# Refining a minibinder against a hotdog fold thioesterase

The target was a hotdog fold thioesterase from Alphaproteobacteria.

Target sequence: MSRMPSLAEVNAFFEEAFPGSGARPVITGMREDEAVARLEAGPQHLRPGNYVSGPTQMSLADTVTYVAIFTRIGITPMTVTTSLNMTFLRPLIADVVIAKASLLTLGRTLAVAEVEIRGEDSARPASHAVVTYAIPRKD

Starting binder sequence: DDVEILGVITITDPDVKITAEITRSDGVYTVNIEAEIPDPDDEEIAREARKDFFLILFLLEYFINQ

The predicted pose of the binder on its target:
Amino acid sequence: MSRMPSLAEVNAFFEEAFPGSGARPVITGMREDEAVARLEAGPQHLRPGNYVSGPTQMSLADTVTYVAIFTRIGITPMTVTTSLNMTFLRPLIADVVIAKASLLTLGRTLAVAEVEIRGEDSARPASHAVVTYAIPRKD
Amino acid sequence: DDVEILGVITITDPDVKITAEITRSDGVYTVNIEAEIPDPDDEEIAREARKDFFLILFLLEYFINQ
Repeated sequence: MSRMPSLAEVNAFFEEAFPGSGARPVITGMREDEAVARLEAGPQHLRPGNYVSGPTQMSLADTVTYVAIFTRIGITPMTVTTSLNMTFLRPLIADVVIAKASLLTLGRTLAVAEVEIRGEDSARPASHAVVTYAIPRKD
Repeated sequence: DDVEILGVITITDPDVKITAEITRSDGVYTVNIEAEIPDPDDEEIAREARKDFFLILFLLEYFINQ
């Protein structure tokens, strides 16, 4: 029995739920407890010097964690972020940004993931996050 | 002194409080966002919390790139 949505289903969910952005991240990988998002950085993501902004990185960490949760319990729009702790290790200068979330724990009401964010051609992460979500109780 | 607090941003709605704290230690920046959500099972409260989370990310732009 499969409860994991397809990449197409997840990307369609984001298109419907958050319309009006052609430069939003695309979910490019999903497997049990794991999600990968890819962002082509555009003007709204960049600071002078073509640095990818901190808020862009934090938003990406939140989004990819959301998807990591979907790999285990399906698309659950009612989940909410209760904590995000982001450490900026080095400047991020890249045309394409990759974020990978890995679930550390998933309970009935709580999920915790860690996220690494890097440029597509860089082996070293630019930032790391721990993200915590509240999951609504099943009714 | 090992950790410097650079700023704190708080958004308070009737039922939700979200606080972001920006710190620096040895040249490494950390942002910690914590949300107090009394009833995350309540659909209206959860929606407010999500909206406020995106708002605080928008507000952080100034502090992170200064």

All structures and effects on binding described here were predicted by computer, not measured in the laboratory.

## The paired strand and its neighbours

The first mutant was I33M/P40M. Ile33, on the binder's third strand, paired through its backbone with target Leu84, while Pro40, in the following loop, rested against target Ala134. Predicted affinity was much lower, so the starting design remained the baseline. Both methionines kept these contacts, Met33 adding target Met58 and Met40 adding target Val80, but binder Asp41 stopped packing against target Arg137. The longer side chains may have fitted poorly despite reaching more of the surface.

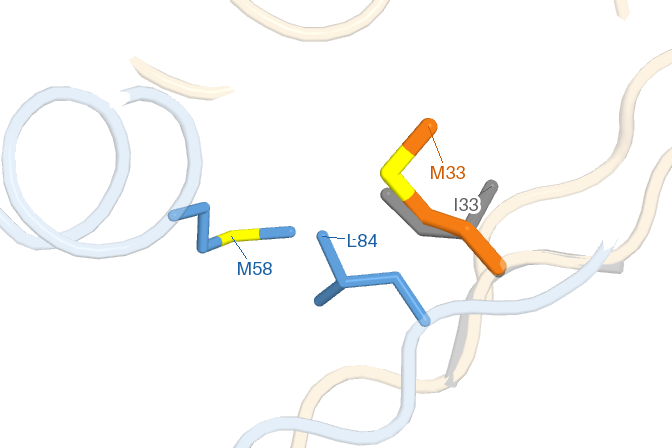
I33M is shown near target Met58 and Leu84, with the old side chain gray, the new one orange and target residues blue. These views use one predicted model apiece and draw its polar contacts as dashes; the text counts only contacts that most of the models share.

In T30N/A46V, both original residues lay at the limit of contact, Thr30 with target Asn85, Met86 and Thr87, and helix residue Ala46 with target Met78 and Val80. The pair was predicted to be beneficial and entered the baseline. Asn30 hydrogen-bonded to target Asn85, Thr87 and the Met86 backbone, and Val46 packed against target Met78 and Val80. Either the polar or the hydrophobic match could account for the gain.

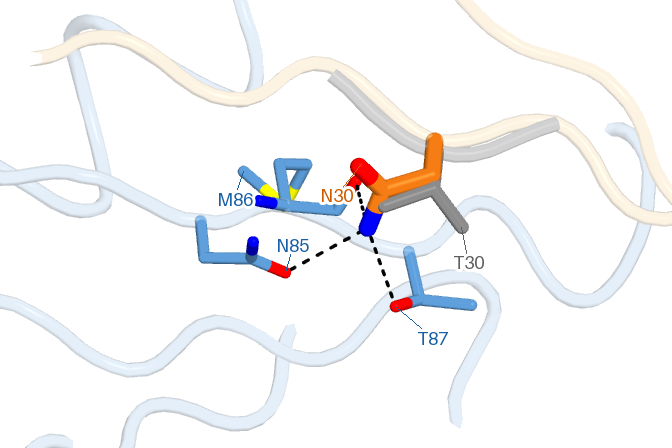
T30N is shown with target Asn85, Met86 and Thr87.

## The helix and the loop before it

E43P/L57I altered two helix residues: Glu43, which lay against target Met78, and Leu57, which contacted target Met58 and Ser59. The predicted effect was neutral, and the baseline stayed unchanged. Pro43 still met target Met78, while Ile57 exchanged target Ser59 for Pro55. Binder Phe53 lost its packing against target Asp62, apparently at little net cost.

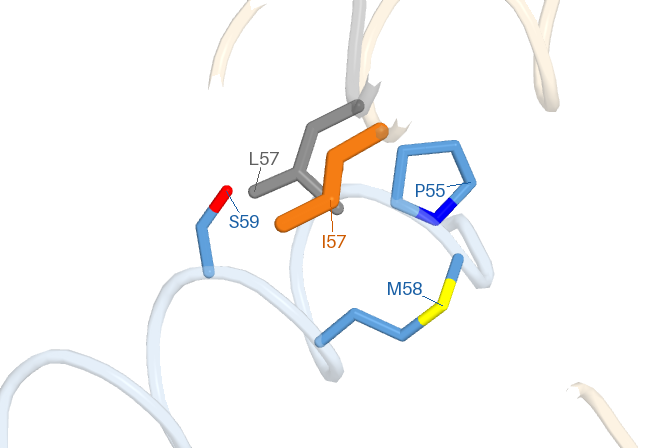
L57I is shown beside target Pro55, Met58 and Ser59.

E43M/E61Y replaced the binder glutamates that touched target Met78 and Pro55, respectively. This mutant had lower predicted affinity and was discarded. Both contacts survived, and Tyr61 also reached target Ser53 and hydrogen-bonded to the backbone of target Leu46. The contacts did not explain the decline.

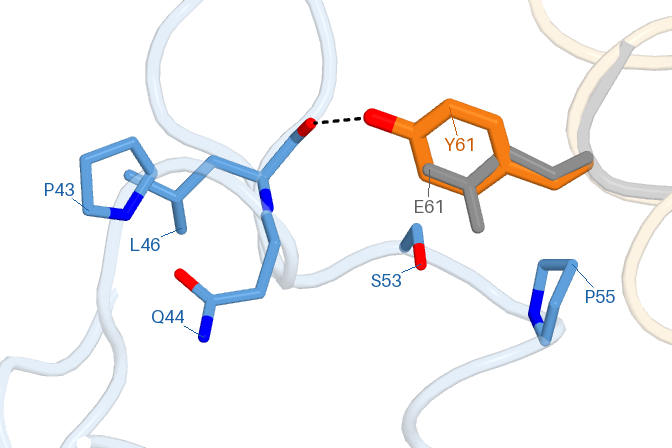
E61Y is shown among target residues including Leu46, Ser53 and Pro55.

Next came P40V/F58E. In the baseline, Pro40 now only grazed target Met78, Ala134 and Pro136, and helix residue Phe58 had no persistent target contact. Predicted affinity was higher, and both substitutions were carried forward. Val40 packed against target Ala134, whereas Glu58 found no regular partner. Valine may have seated the loop better, although a contribution from the more polar helix could not be excluded.

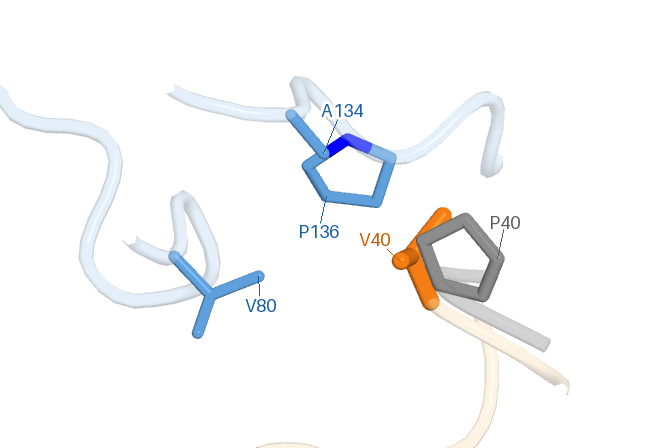
P40V is shown with target Val80, Ala134 and Pro136.

## The strand, loop and helix together

I33M/F53L changed Ile33, the backbone partner of target Leu84, and Phe53, whose ring lay against target Asp62, Thr81 and Leu84. The combination was predicted to be deleterious and was dropped. Met33 added packing against target Leu84, but Leu53 only skimmed target Asp62 and Thr81. Leucine was probably too small to replace the ring, though the methionine may have shared responsibility.

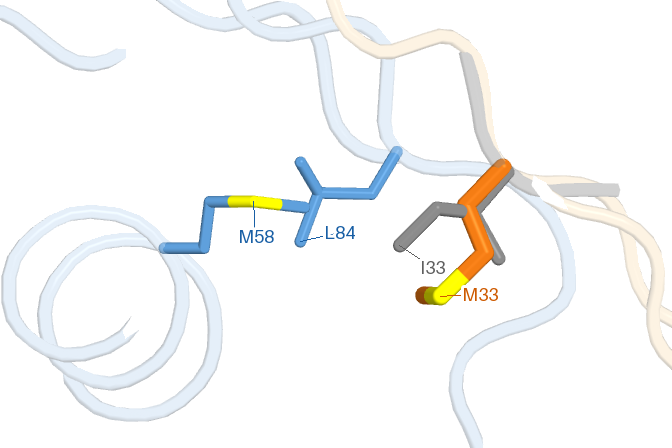
I33M is shown next to target Met58 and Leu84.

In D41N/L57I, the original loop residue Asp41 touched target Pro136 and hydrogen-bonded to the target's Arg137 backbone, while Leu57 met target Met58 and Ser59. Predicted affinity was essentially unchanged, and the baseline stood. Asn41 preserved both interactions, suggesting that the negative charge was dispensable. Ile57 again lay against target Pro55 and Met58, and binder Phe53 again lost target Asp62.

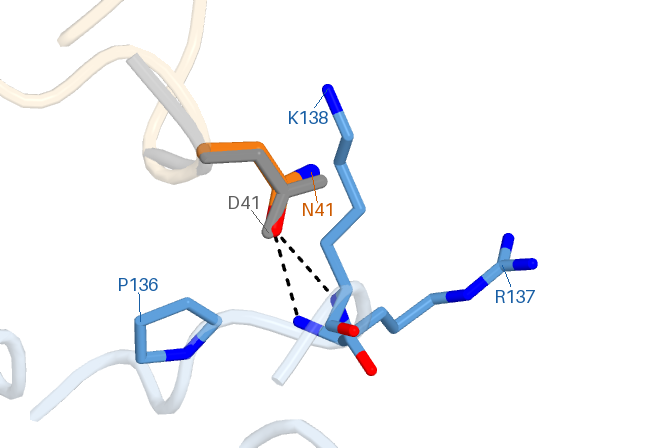
D41N is shown with target Pro136, Arg137 and Lys138.

F53Y/I64Y put tyrosines in place of Phe53, against target Asp62, Thr81 and Leu84, and Ile64, then against target Phe88. The mutant was predicted to be strongly deleterious and was rejected. Tyr53 gained a hydrogen bond to target Asp62 but lost Leu84, and Tyr64 merely brushed target Pro55. Binder Asn32 also stopped packing against target Asn85. The new bond apparently could not offset the lost packing.

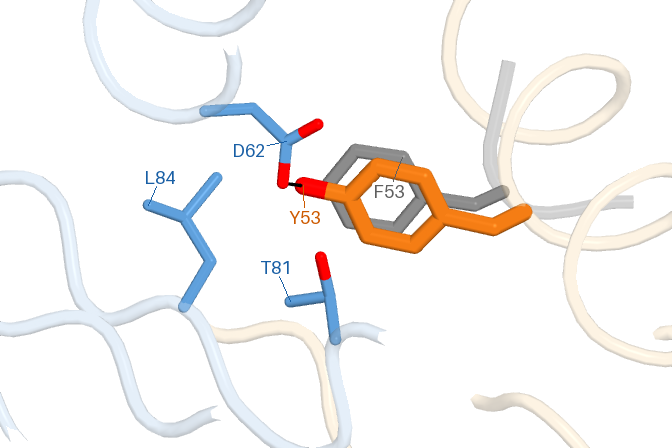
F53Y is shown beside target Asp62, Thr81 and Leu84.

V40M/L57F enlarged Val40, on target Ala134, and Leu57, on target Met58 and Ser59. Predicted affinity fell, so neither was kept. Met40 added target Val80, and Phe57 added target Pro55, Asp62 and Leu84. However, binder Val31, Asp41 and Phe53 lost interactions with target Met58, Arg137 and Asp62, respectively, suggesting that the extra bulk displaced neighbours.

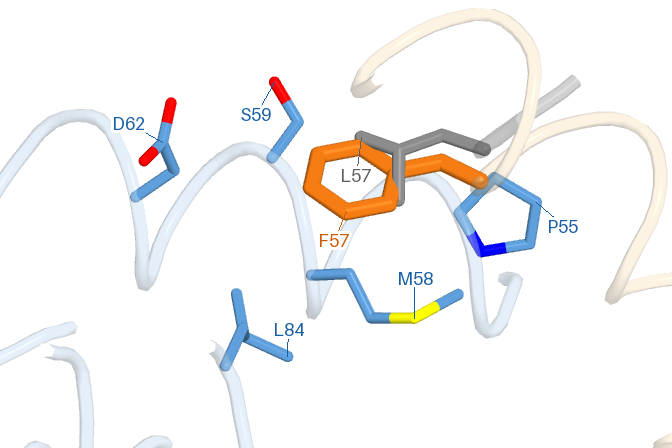
L57F is shown with target Pro55, Met58, Ser59, Asp62 and Leu84.

N30S/F54D replaced Asn30, hydrogen-bonded to target Asn85, Met86 and Thr87, and Phe54, in marginal contact with target Ser59 and Asp62. It was predicted to be neutral and was not adopted. Ser30 bonded only to target Thr87, Asp54 made no lasting contact, and binder Ile64 gained target Pro55. The full asparagine network therefore seemed unnecessary, at least in this combination.

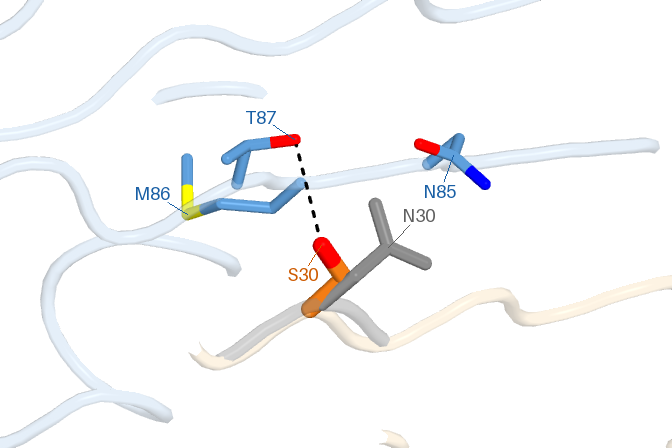
N30S is shown near target Asn85, Met86 and Thr87.

F53Y/I64A again replaced Phe53, on target Asp62, Thr81 and Leu84, and Ile64, on target Phe88. Predicted affinity was far below that of the baseline, which was retained. Tyr53 lost target Leu84, and Ala64 scarcely reached target Arg47. Binder Ile33 gained target Met58, while binder Asn32 lost its packing against target Asn85. Tyr53 was the common suspect in both F53Y mutants, but each also removed Ile64, so the effects could not be separated.

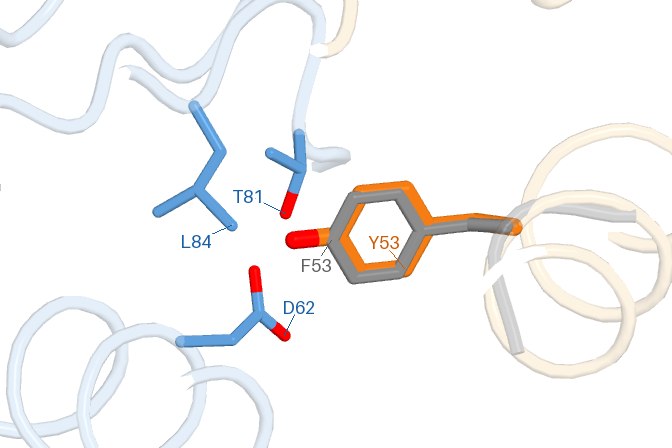
F53Y is shown with target Asp62, Thr81 and Leu84.

E34Q/I37M changed strand residue Glu34, hydrogen-bonded to target Ser83, and loop residue Ile37, packed against target Val80. The pair was predicted to be deleterious and was set aside. Gln34 and Met37 kept the same partners, so the contacts offered no explanation.

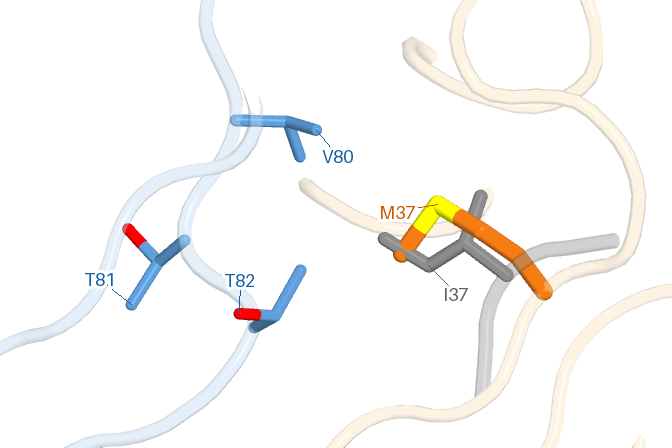
I37M is shown beside target Val80, Thr81 and Thr82.

## Around target Pro55, Met58 and Phe88

In V31M/R50K, the original strand residue Val31 touched target Met58 and paired with the Met86 backbone. Helix residue Arg50 hydrogen-bonded to target Tyr66 and the backbones of target Pro77 and Thr79. Predicted affinity was higher, and this mutant became the baseline. Met31 kept the pairing and spanned target Pro55, Met58 and Phe88. Lys50 kept the backbone bonds, losing target Tyr66 but packing against Met78.

Elsewhere, binder Ile33 replaced binder Leu60 against target Met58, and binder Glu61 and Ile64 gained hydrogen bonds to target Ser53 and Arg47, respectively. Flexible methionine plausibly filled the hydrophobic patch better than valine, although Lys50 may also have helped.

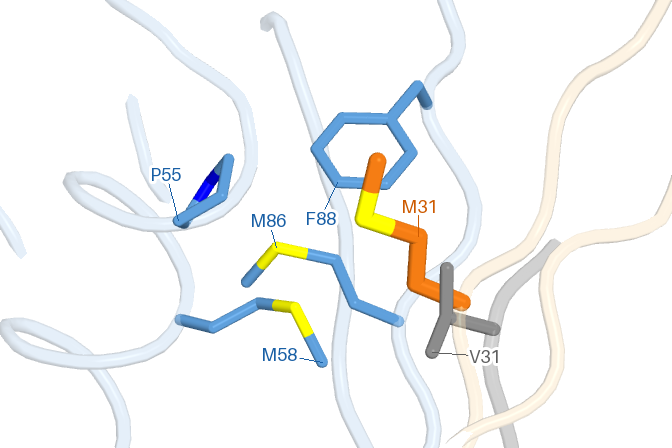
V31M is shown with target Pro55, Met58, Met86 and Phe88.

L57W/N65M replaced Leu57, now against target Pro55, Met58 and Ser59, and Asn65, which grazed target Arg47 and Pro48 at the helix end. A large fall in predicted affinity ruled it out. Trp57 met target Ser59 and Asp62, and Met65 hardly reached target Arg47. Binder Glu61 gained a salt bridge to that arginine, but binder Met31, Lys50 and Phe53 all lost some packing. Tryptophan was probably too bulky for the leucine site.

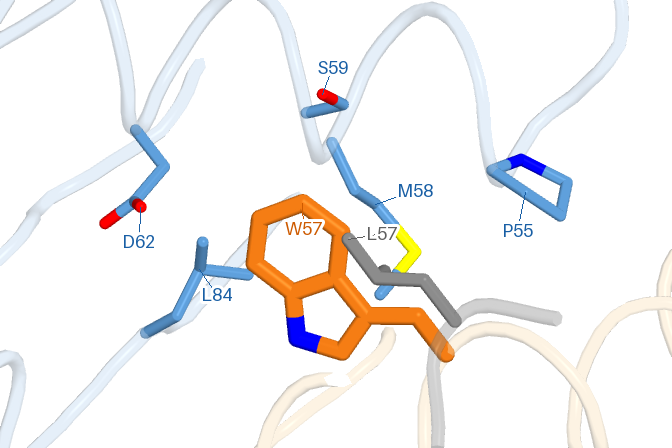
L57W is shown among target Pro55, Met58, Ser59, Asp62 and Leu84.

M31E/E61S changed Met31, on target Pro55, Met58 and Phe88, and Glu61, which bonded to target Ser53 and touched Pro55. It was predicted to be strongly deleterious and was not kept. The binder could not be placed reliably, leaving its contacts unknown. A charge in a hydrophobic patch was a plausible cause, as was the loss of the Glu61 interactions.

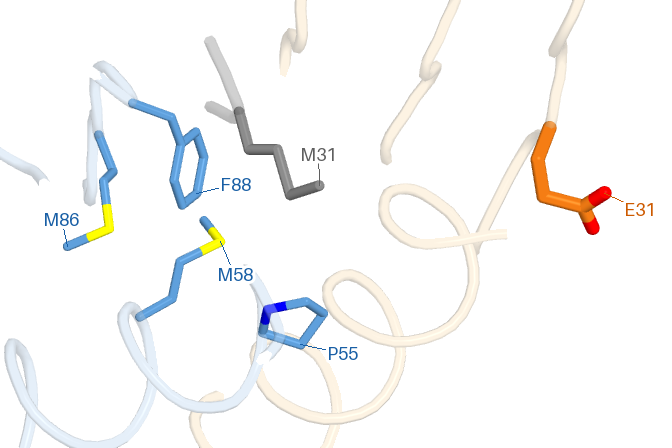
M31E is shown overlaid on the baseline pose, with target Pro55, Met58, Met86 and Phe88.

I37M/L57Q altered Ile37, on target Val80, and Leu57, on target Pro55, Met58 and Ser59. Predicted affinity was much lower, and the baseline held. Met37 still touched target Val80, but Gln57 retained only target Met58. Binder Met31 lost target Pro55 and Phe88, and binder Ile33 lost target Met58. Polar glutamine may have loosened this hydrophobic cluster more than new packing by binder Lys50, Ile64 and Asn65 could offset.

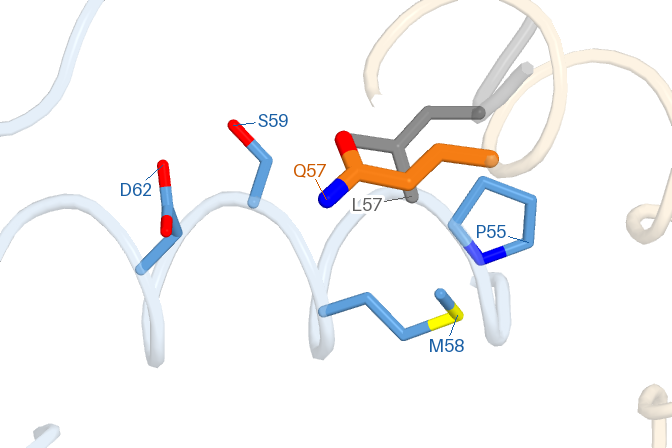
L57Q is shown near target Pro55, Met58, Ser59 and Asp62.

I37A/N65W shortened Ile37, on target Val80, and enlarged Asn65, loosely beside target Arg47 and Pro48. The mutant was predicted to be highly deleterious and was discarded. Ala37 had no stable partner, and the binder shifted, with Trp65 against target Phe88, Leu89, Arg90 and Pro91. Other contacts formed, including a salt bridge from binder Lys50 to target Asp62, but binder Met31 lost target Pro55 and Met58. Removing a loop anchor while adding a distant ring may have favored a poorer orientation.

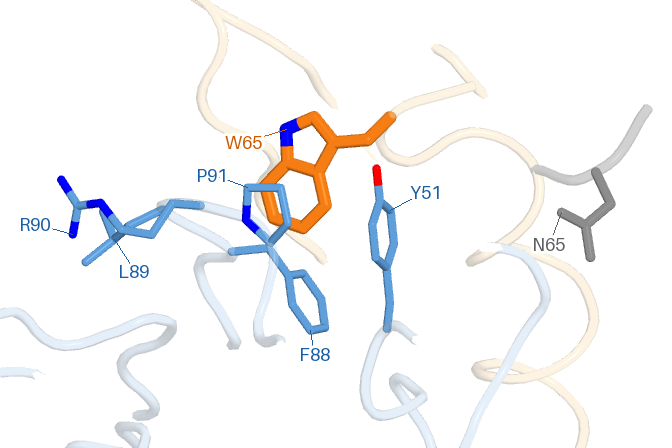
N65W is shown with target Tyr51, Phe88, Leu89, Arg90 and Pro91, the baseline binder overlaid on the mutant's pose.

## The complete interface

The best design carried T30N/V31M/P40V/A46V/R50K/F58E. Its interface was confidently modelled, and its predicted affinity was much higher than that of the starting binder.

Final binder sequence: DDVEILGVITITDPDVKITAEITRSDGVYNMNIEAEIPDVDDEEIVREAKKDFFLILELLEYFINQ

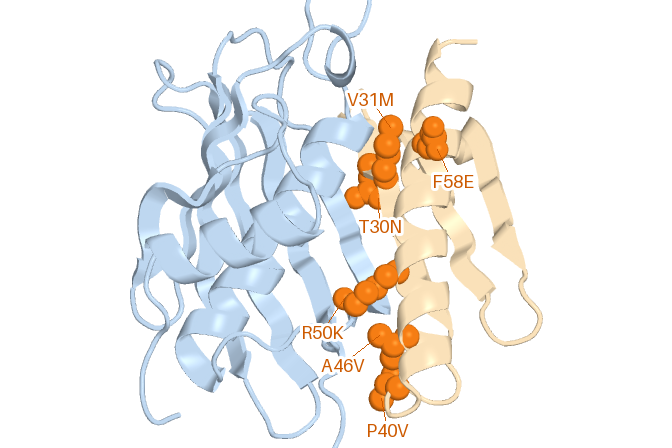
The final complex is shown with the target pale blue, the binder pale orange and the substituted side chains as orange spheres.

The predictions favored a binder strand whose residues 29, 31, 33 and 35 paired with the backbones of target Phe88, Met86, Leu84 and Thr82. Between them, polar side chains at 30, 32 and 34 hydrogen-bonded to target Thr87, Asn85 and Ser83. The patch around target Pro55 and Met58 suited binder Met31, Ile33 and a medium aliphatic residue at 57, with binder Phe53 alongside and Glu61 and Ile64 at the edge. Compact hydrophobic residues at binder positions 37, 40 and 46 covered target Val80, Ala134 and Met78, while binder Asp41 and Lys50 bonded to the backbones of target loops.

Because substitutions came in pairs, individual preferences remained inferences. The predictions disfavored mutants with aromatic or polar residues at binder position 57, a charge at 31, methionine at 33, 37 or 40, or replacements of Ile37, Phe53, Glu61 or Ile64. They favored side chains that filled gaps while preserving the surrounding fit.